The target is heme oxygenase (staphylobilin-producing).

Target sequence: MFVNIVQFPPVRKGKDEEFTKWFTWSNAVYEKFDGFISRRLLKPTRGKKNYAAIVEHESEETFMAMHLSDERQTAWEKVEPLLDGSPTPGFYEVIITSENK

Starting nanobody sequence: QVQLVESGGGLVQAGGSLRLSCAASGRTISDYSMGWFRRAPGKEREFVATIYLPLDYTFYTDSVKGRFTISRDHAKNTVSLQMNSLRPEDTAVYYCAARRGGFIQRKVSDLDYWGQGTRVTVSA

Predicted complex (target, then binder):
């Protein structure tokens, strides 16, 4: 399982509600791609002011197919004006999962 | 606010190698996407290779995979393209391009800064 932990740049002043509405709307775009597993928006609880996201895919290949798509590009163009910069990806492979039931 | 200067172009026989360099000035490039594009005679600029510098994540067009390697020298604020097993169809003007952030930027319209280009000629 491939994981992208995204660090968003700062949301522009007064745009937090628009950004979270965009994230919610964009879930419908991202979840249609083969290999999509989950996507979560994270809000910092201390110190830092930037949102983050956790995105899970079956493989790096399925993630890249989504990332290179026209649909993802269109979704990005809607949020870019709300942000003061570009998101930063962080790529991981899941190697251990808890057996907690 | 970022200036890019390419170097290392020249004439080489098919099967040969060249190494292109792109020197960046004006800002440190540690949080940039940088890449190489090329324009063959009579054609539009096309994507060749890119590196997302925060992760050293590389991406190549299919026709150069296994032959070309993009890499960075962080200390020199440069990105290089090692071109091996060159073919006559690799003949082009090679451009360095960049933007801040932006994971895997492979369209000409996605890049903000461009170099002047360096000519590569591969003879049969």
């Amino acid at each position: 399982m491939f994981v992208n932990i995204v660090q968003f740049p700062p949301v522009r002043k007064g745009k937090d509600e628009e950004f979270t509405k965009w994230f919610t709307w964009s879930n419908a775009v991202y979840e249609k791609f083969d290999g999509f597993i989950s996507r979560r928006l994270l809000k910092p609880t201390r110190g830092k002011k930037n949102y983050a996201a956790i995105v899970e895919h079956e493989s790096e290949e399925t993630f890249m197919a989504m990332h290179l798509s026209d649909e993802r590009q269109t979704a990005w163009e809607k949020v870019e004006p709300l942000l003061d910069g570009s998101p930063t990806p962080g790529f991981y492979e899941v190697i251990i999962t808890s057996e907690n039931k | 606010q970022v200036q890019l200067v390419e170097s290392g172009g020249g004439l080489v026989q098919a099967g040969g190698s060249l190494r292109l360099s792109c020197a960046a000035s004006g800002r440190t490039i540690s949080d940039y996407s940088m890449g190489w594009f090329r324009r063959a005679p009579g054609k539009e600029r096309e994507f060749v290779a890119t590196i997302y510098l925060p992760l050293d994540y590389t991406f190549y067009t299919d026709s150069v995979k296994g032959r070309f390697t993009i890499s960075r020298d962080h200390a020199k604020n440069t990105v290089s393209l090692q071109m091996n097993s060159l073919r006559p169809e690799d003949t082009a003007v090679y451009y360095c391009a960049a933007r801040r952030g932006g994971f895997i930027q492979r369209k000409v319209s996605d890049l903000d800064y461009w170099g002047q280009g360096t000519r590569v000629t591969v003879s049969a």

All structures and binding effects described here come from computation rather than measurement.

## Variant 1: G101T

G101T, in the binder's CDR3, gives a worse predicted binder than the starting design, which remains the template. The glycine only grazes target S86. Threonine adds a branched side chain and restricts the backbone, either of which could disturb the loop, but the variant has no reliable pose to check.

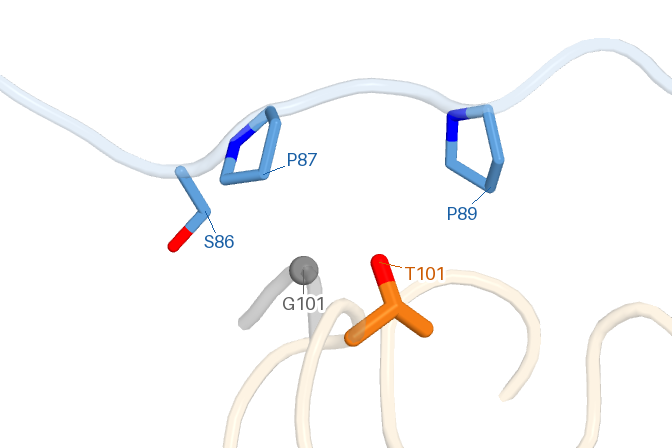
G101T near target S86, P87 and P89, with the old residue gray, the new one orange and target residues blue. Throughout, dashed lines are the polar contacts of just the one model drawn; some don't hold up in repeat predictions, and the text doesn't count them.

## Variant 2: Y52W

Y52W is predicted to leave the binder holding the target far less tightly than the template does. The CDR2 tyrosine rests against target P89, a familiar pairing of aromatic ring and proline. Tryptophan keeps the aromatic character but yields no dependable pose, so its larger ring may not fit.

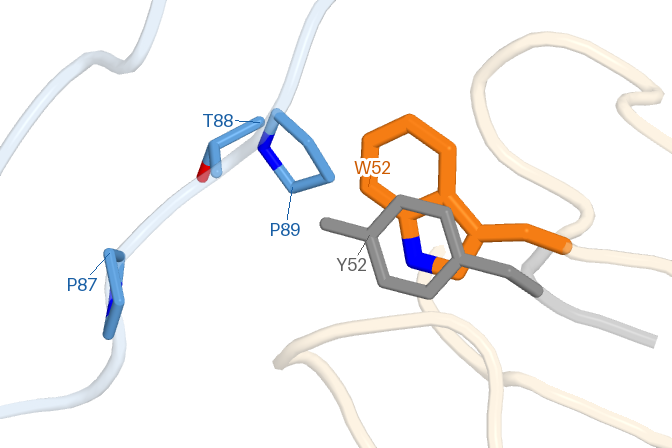
Y52W beside target P87, T88 and P89.

## Variant 3: Y57R

Computed binding strength for Y57R is far lower than for the template. Binder Y57, in CDR2, hydrogen-bonds to target E60 and lies against E60, M64 and F91. Arginine could in principle pair with the glutamate, but no convincing complex emerges. Its charge probably suits the nonpolar methionine and phenylalanine poorly.

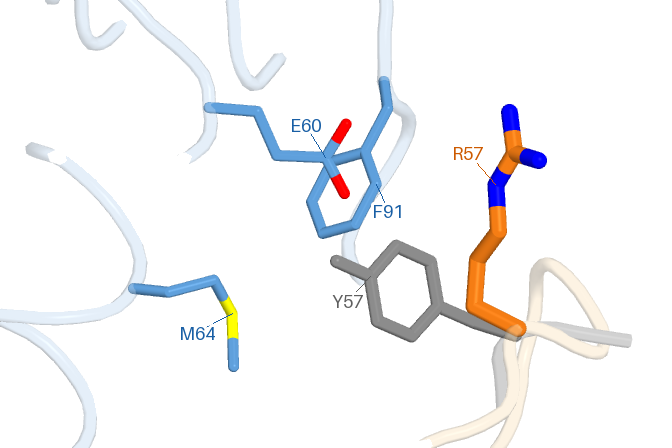
Y57R laid onto the template's pose, with target E60, M64 and F91.

## Variant 4: G101L

With G101L on the binder, predicted binding is down against the template. Leucine replaces the glycine next to target S86, and the pose becomes uncertain. Since polar threonine and nonpolar leucine both lose ground, the likely issue is space or backbone freedom. Glycine stays.

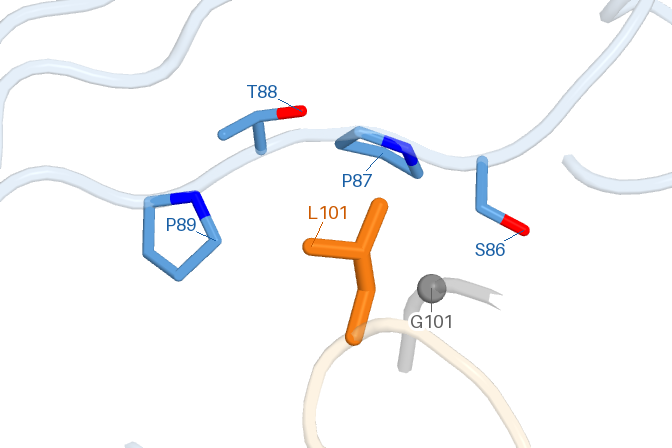
G101L near target S86, P87, T88 and P89.

## Variant 5: Y52Q/F103H

Y52Q/F103H comes out far looser than the template in the prediction. Both original rings touch target P89. Binder F103, in CDR3, also contacts target M64, H67 and F91, and its backbone hydrogen-bonds to H67. More polar side chains probably cover this patch poorly, though the variant cannot be placed reliably and the two effects cannot be separated.

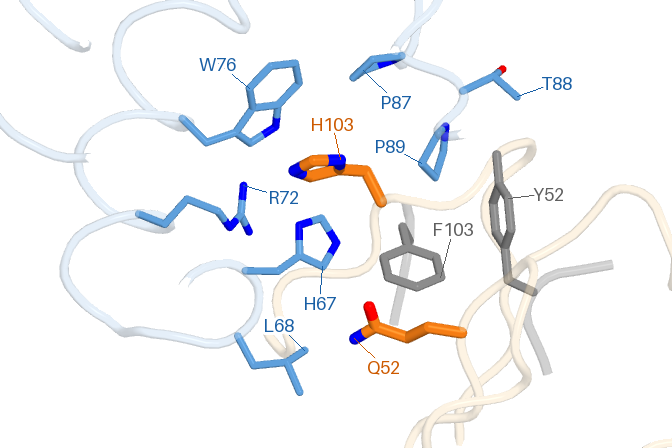
Y52Q/F103H with target residues including H67, L68, W76 and P89.

## Variant 6: R99V

R99V makes a far worse predicted binder, so the template stands. In CDR3, R99 forms a salt bridge with target E80, which valine cannot make. Losing it may matter in this template, or valine may unsettle the base of the loop. No trustworthy pose is available to decide.

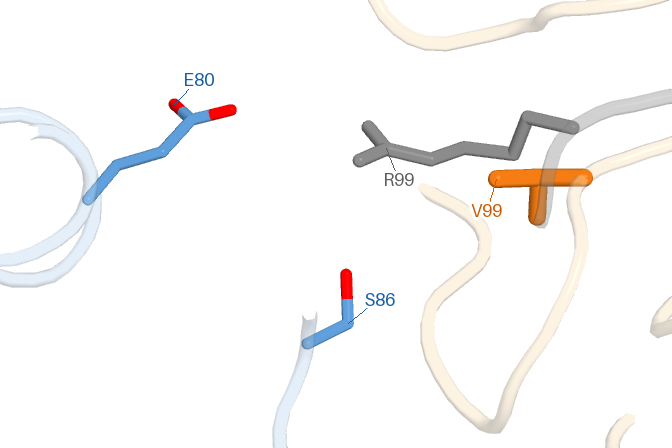
R99V with target E80 and S86.

## Variant 7: F59H

F59H is expected to leave the binder gripping the target far more tightly, and this variant becomes the template. The CDR2 histidine leans on target L68, just as phenylalanine does. The gains appear in CDR3, where the I104 backbone now hydrogen-bonds to target H67, and binder D110 to target Q73. The smaller, more polar ring may let the binder settle better against the helices.

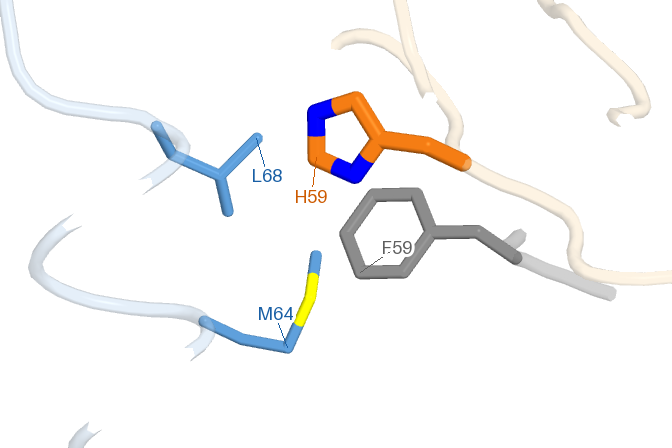
F59H beside target M64 and L68.

## Variant 8: L55R/H59F

Modelled binding strength for L55R/H59F is far lower than for the new template, and the pose is unresolved. In the template, binder L55 contacts target F91 and binder H59 contacts target L68. Reverting to phenylalanine undoes a large gain and could explain the loss alone. Arginine may also be a poor substitute for the nonpolar leucine, but that is not isolated here.

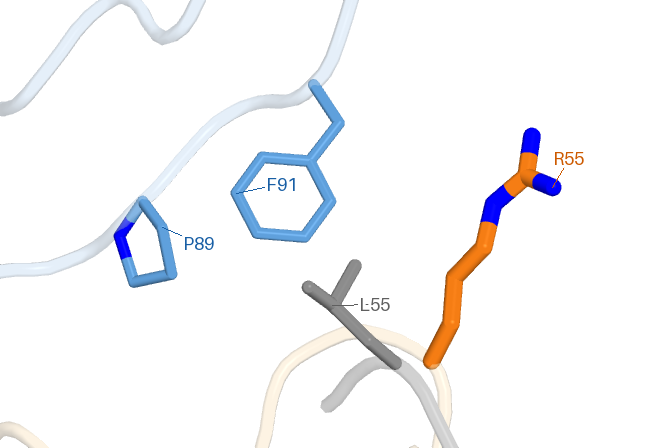
L55R laid onto the template's pose, with target P89 and F91.

## Variant 9: Q105L

Q105L on the binder sends predicted binding far below the template's. This CDR3 glutamine only brushes target W76. Leucine might seem a natural partner for tryptophan, yet it gives no credible pose. So light a contact does not explain so large a loss.

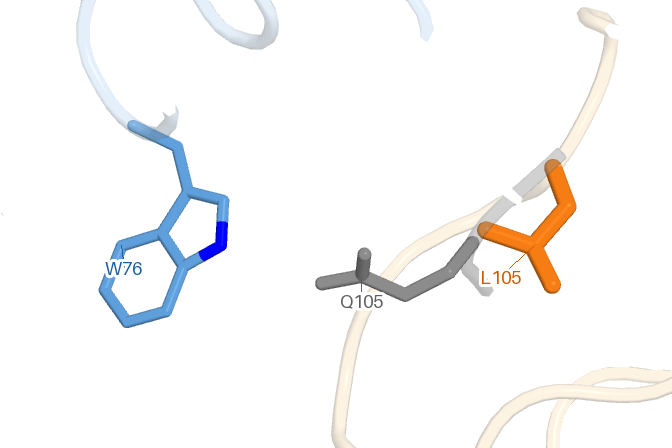
Q105L next to target W76.

## Variant 10: Y52H/D110H

The prediction flags Y52H/D110H as far looser than the template. Binder D110 hydrogen-bonds to target Q73 but sits near the like charge of target E80. Histidine would ease that repulsion, while at position 52 it offers target P89 a smaller, more polar ring. Any relief seems outweighed, although neither histidine can be located with confidence.

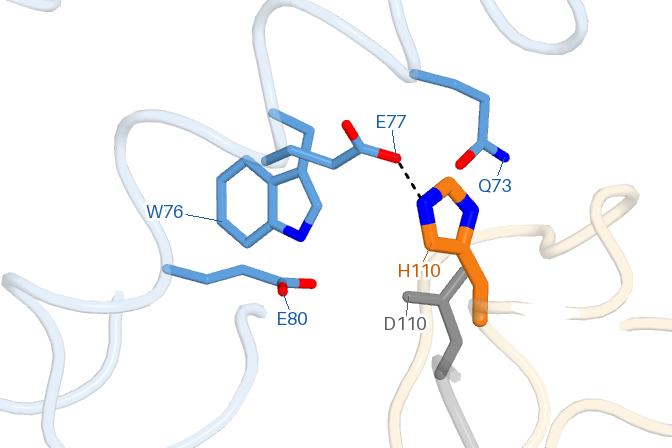
D110H among target Q73, W76, E77 and E80.

## Variant 11: Y57M/L111Y

Y57M/L111Y gives a better predicted binder, and both replacements enter the template. Binder M57 keeps the nonpolar contacts with target M64 and F91 but gives up E60, so that hydrogen bond appears dispensable. The bond from binder D110 to target Q73 also goes. At CDR3 position 111, neither leucine nor tyrosine touches the target steadily. The contacts do not explain the gain, and neither replacement can claim it alone.

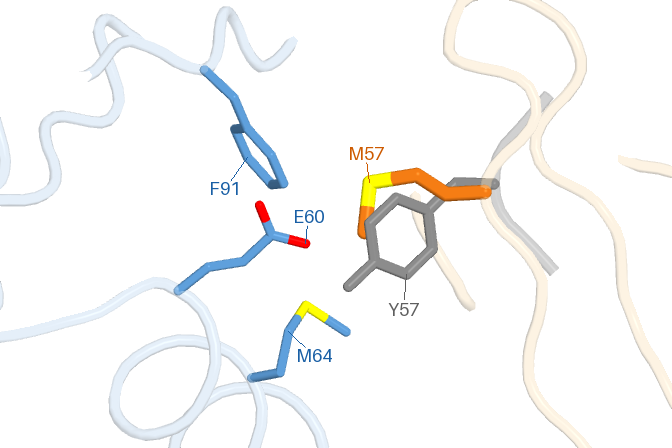
Y57M with target E60, M64 and F91.

## Variant 12: Y52F/F103S

Y52F/F103S is predicted to leave the binder far less tightly bound than the template, with no settled pose. Y52F removes only a hydroxyl from the ring on target P89, whereas F103S removes the whole ring that meets target M64, H67, P89 and F91. Chemistry makes serine the likelier cause, but neither change is tested alone.

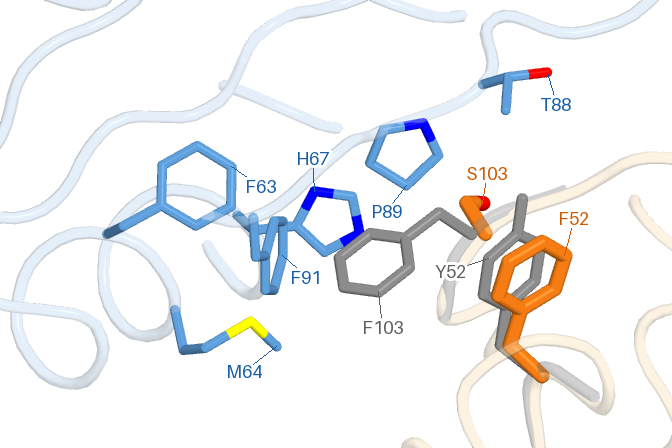
Y52F/F103S laid onto the template's pose, with target residues including M64, H67, P89 and F91.

## Variant 13: F103M

Expected binding strength for F103M is lower than for the template. Methionine preserves the backbone hydrogen bond to target H67 and still contacts H67, P89 and F91, but loses M64. Next door, binder I104 loses both its hydrogen bond and its packing with H67. A new salt bridge from binder K107 to target E77 does not compensate. The rigid phenyl ring probably fills the site and braces the loop better.

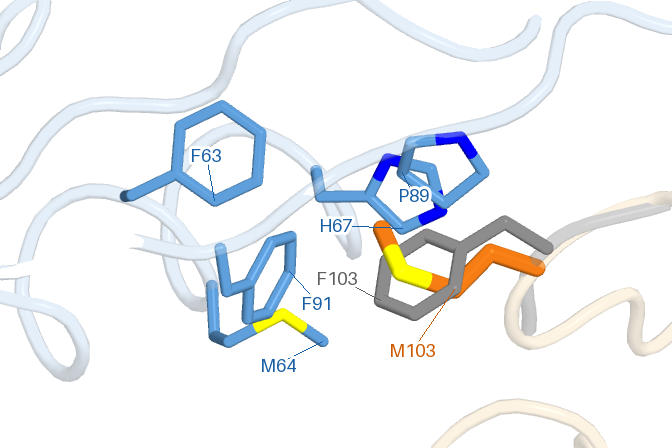
F103M among target F63, M64, H67, P89 and F91.

## Variant 14: I104P

With I104P on the binder, computed binding is down against the template. Isoleucine contacts target M64 and H67 and makes a backbone hydrogen bond to H67. Proline, which constrains the backbone and has no amide hydrogen, lacks that bond and touches M64 and L68.

The pose shifts as well. Binder Y52 leaves target P89 for M64 and E60, hydrogen-bonding to the latter, while binder M57 loses target F91 and binder H59 loses target L68. Position 104 thus seems to help set where CDR2 lands.

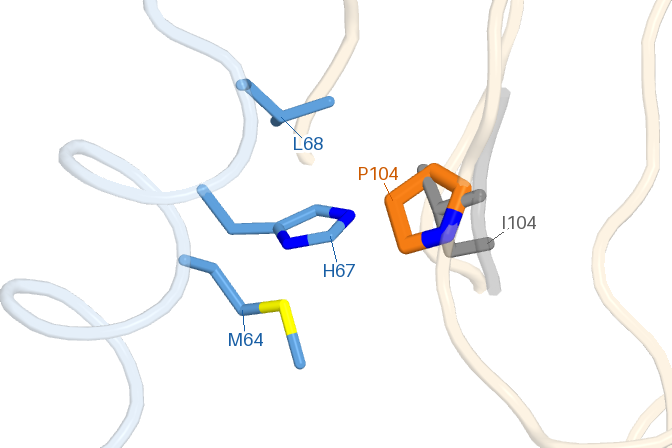
I104P beside target M64, H67 and L68.

## Variant 15: R100N/F103V

R100N/F103V is modelled as far looser than the template and has no well-defined pose. Binder R100 only skims target S86, while binder F103 spans target M64, H67, P89 and F91. Valine is probably too short to cover that patch, in keeping with the other losses at 103, though asparagine may contribute.

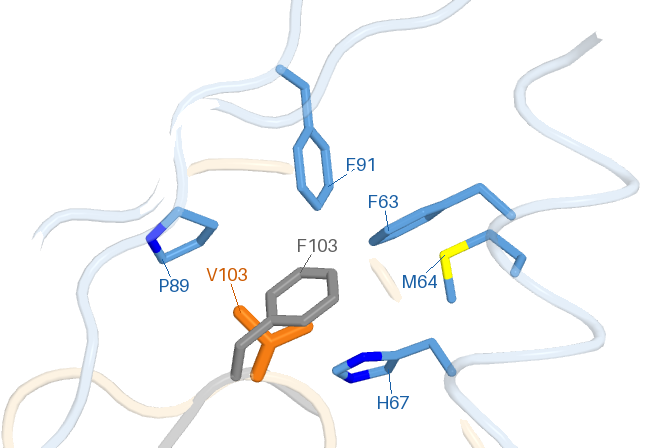
F103V with target F63, M64, H67, P89 and F91.

## Variant 16: R100G/D110I

R100G/D110I yields a far worse predicted binder than the template. Little changes locally: position 100 still grazes target S86, and position 110 keeps a faint contact with target W76 while losing one with Q73. Farther along, binder F103 loses its backbone bond to target H67, and binder I104 its packing against target M64 and H67. The pair may reshape CDR3. Binder K107 gains a salt bridge to target E77, again without rescuing the variant.

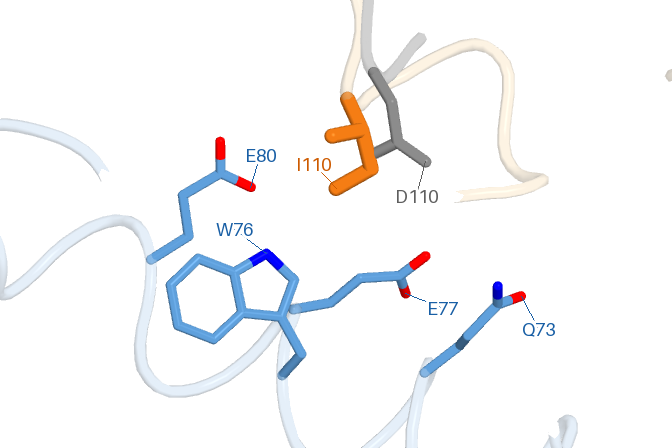
D110I near target Q73, W76, E77 and E80.

## Variant 17: Y52L

Y52L is expected to leave the binder holding on far less tightly than the template. Leucine is hydrophobic but offers target P89 no flat ring, and its placement is uncertain. Together with Y52W, this suggests that the site needs something close to tyrosine's shape.

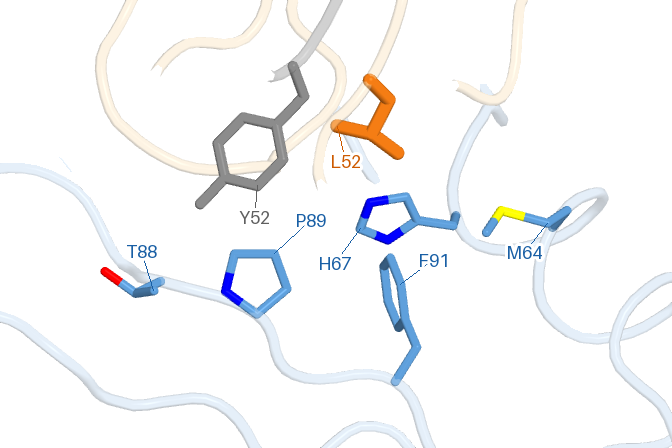
Y52L with target M64, H67, T88, P89 and F91.

## Variant 18: R100K

Predicted binding strength for R100K is about level with the template, which keeps its arginine. Both side chains are long and positive, and both residues make only glancing contact with target S86. Arginine's guanidinium group seems to add nothing special here.

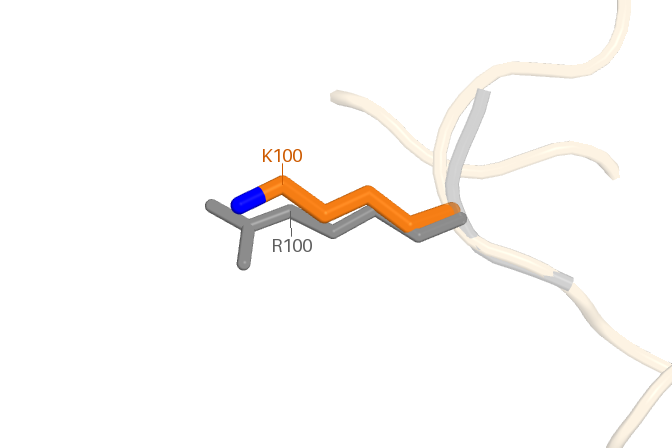
R100K, with no target residue close enough to be drawn.

## Variant 19: M57W/R99T

M57W/R99T on the binder brings predicted binding up against the template, and both replacements are kept. Tryptophan holds target M64 and F91 and also reaches E60, plausibly through its broader ring. In this template, binder R99 hydrogen-bonds to target S86 instead of pairing with E80, and T99 makes no steady contact. That altered role may explain why arginine can go here despite the R99V result, or threonine may simply suit the loop better than valine. The gain belongs to the pair.

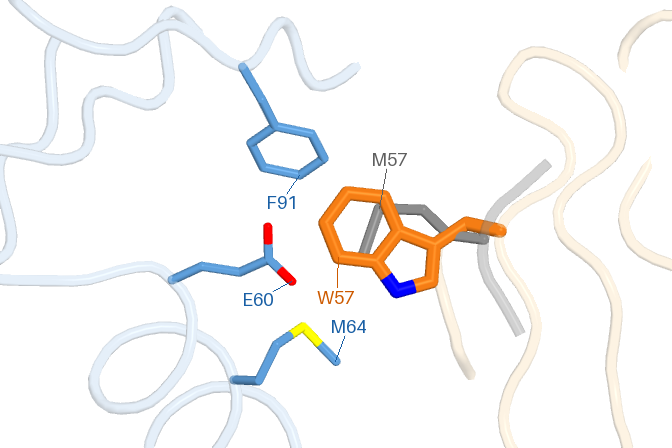
M57W against target E60, M64 and F91.

## The resulting design

The best design overall is variant 19, which carries Y57W/F59H/R99T/L111Y relative to the start. It is predicted to bind far better than the starting design, with a confidently modelled interface.

Final sequence: QVQLVESGGGLVQAGGSLRLSCAASGRTISDYSMGWFRRAPGKEREFVATIYLPLDWTHYTDSVKGRFTISRDHAKNTVSLQMNSLRPEDTAVYYCAATRGGFIQRKVSDYDYWGQGTRVTVSA

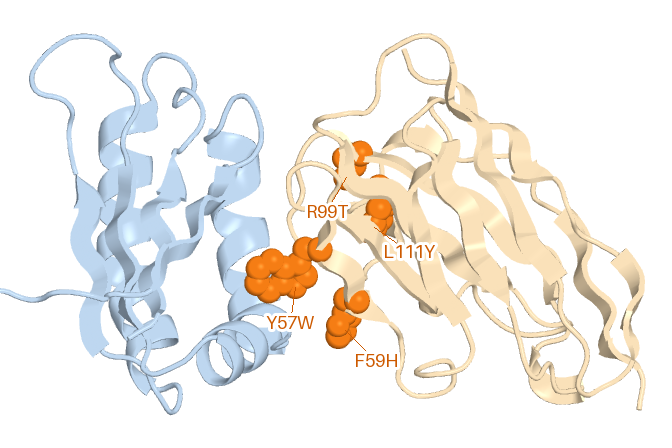
The whole final complex, with the target pale blue, the binder pale orange and side chains that differ from the start as orange spheres.

## What this target wants

The predictions favor a binder that covers the largely nonpolar surface formed by the target's helical M64, H67 and L68 and its strand residues P89 and F91. CDR3 does this best with phenylalanine at 103 and isoleucine at 104, both with backbones hydrogen-bonded to target H67. In CDR2, the favored residues are tyrosine at 52 against P89, leucine at 55 against F91, a large uncharged side chain at 57 over M64 and F91, and histidine rather than phenylalanine at 59 against L68.

Around this core, the final model has hydrogen bonds from the binder's R100 backbone to target S86, from binder R106 to the backbone of target L68, and from binder D110 to target Q73, which binder K107 also touches. Binder G101 and Q105 are worth keeping despite their faint contacts.

The predictions disfavor arginine at 57, tryptophan or leucine at 52, loss of the phenyl ring at 103, bulk at 101 and proline at 104. A salt bridge gained at the edge is not expected to make up for contacts lost around target M64 and H67.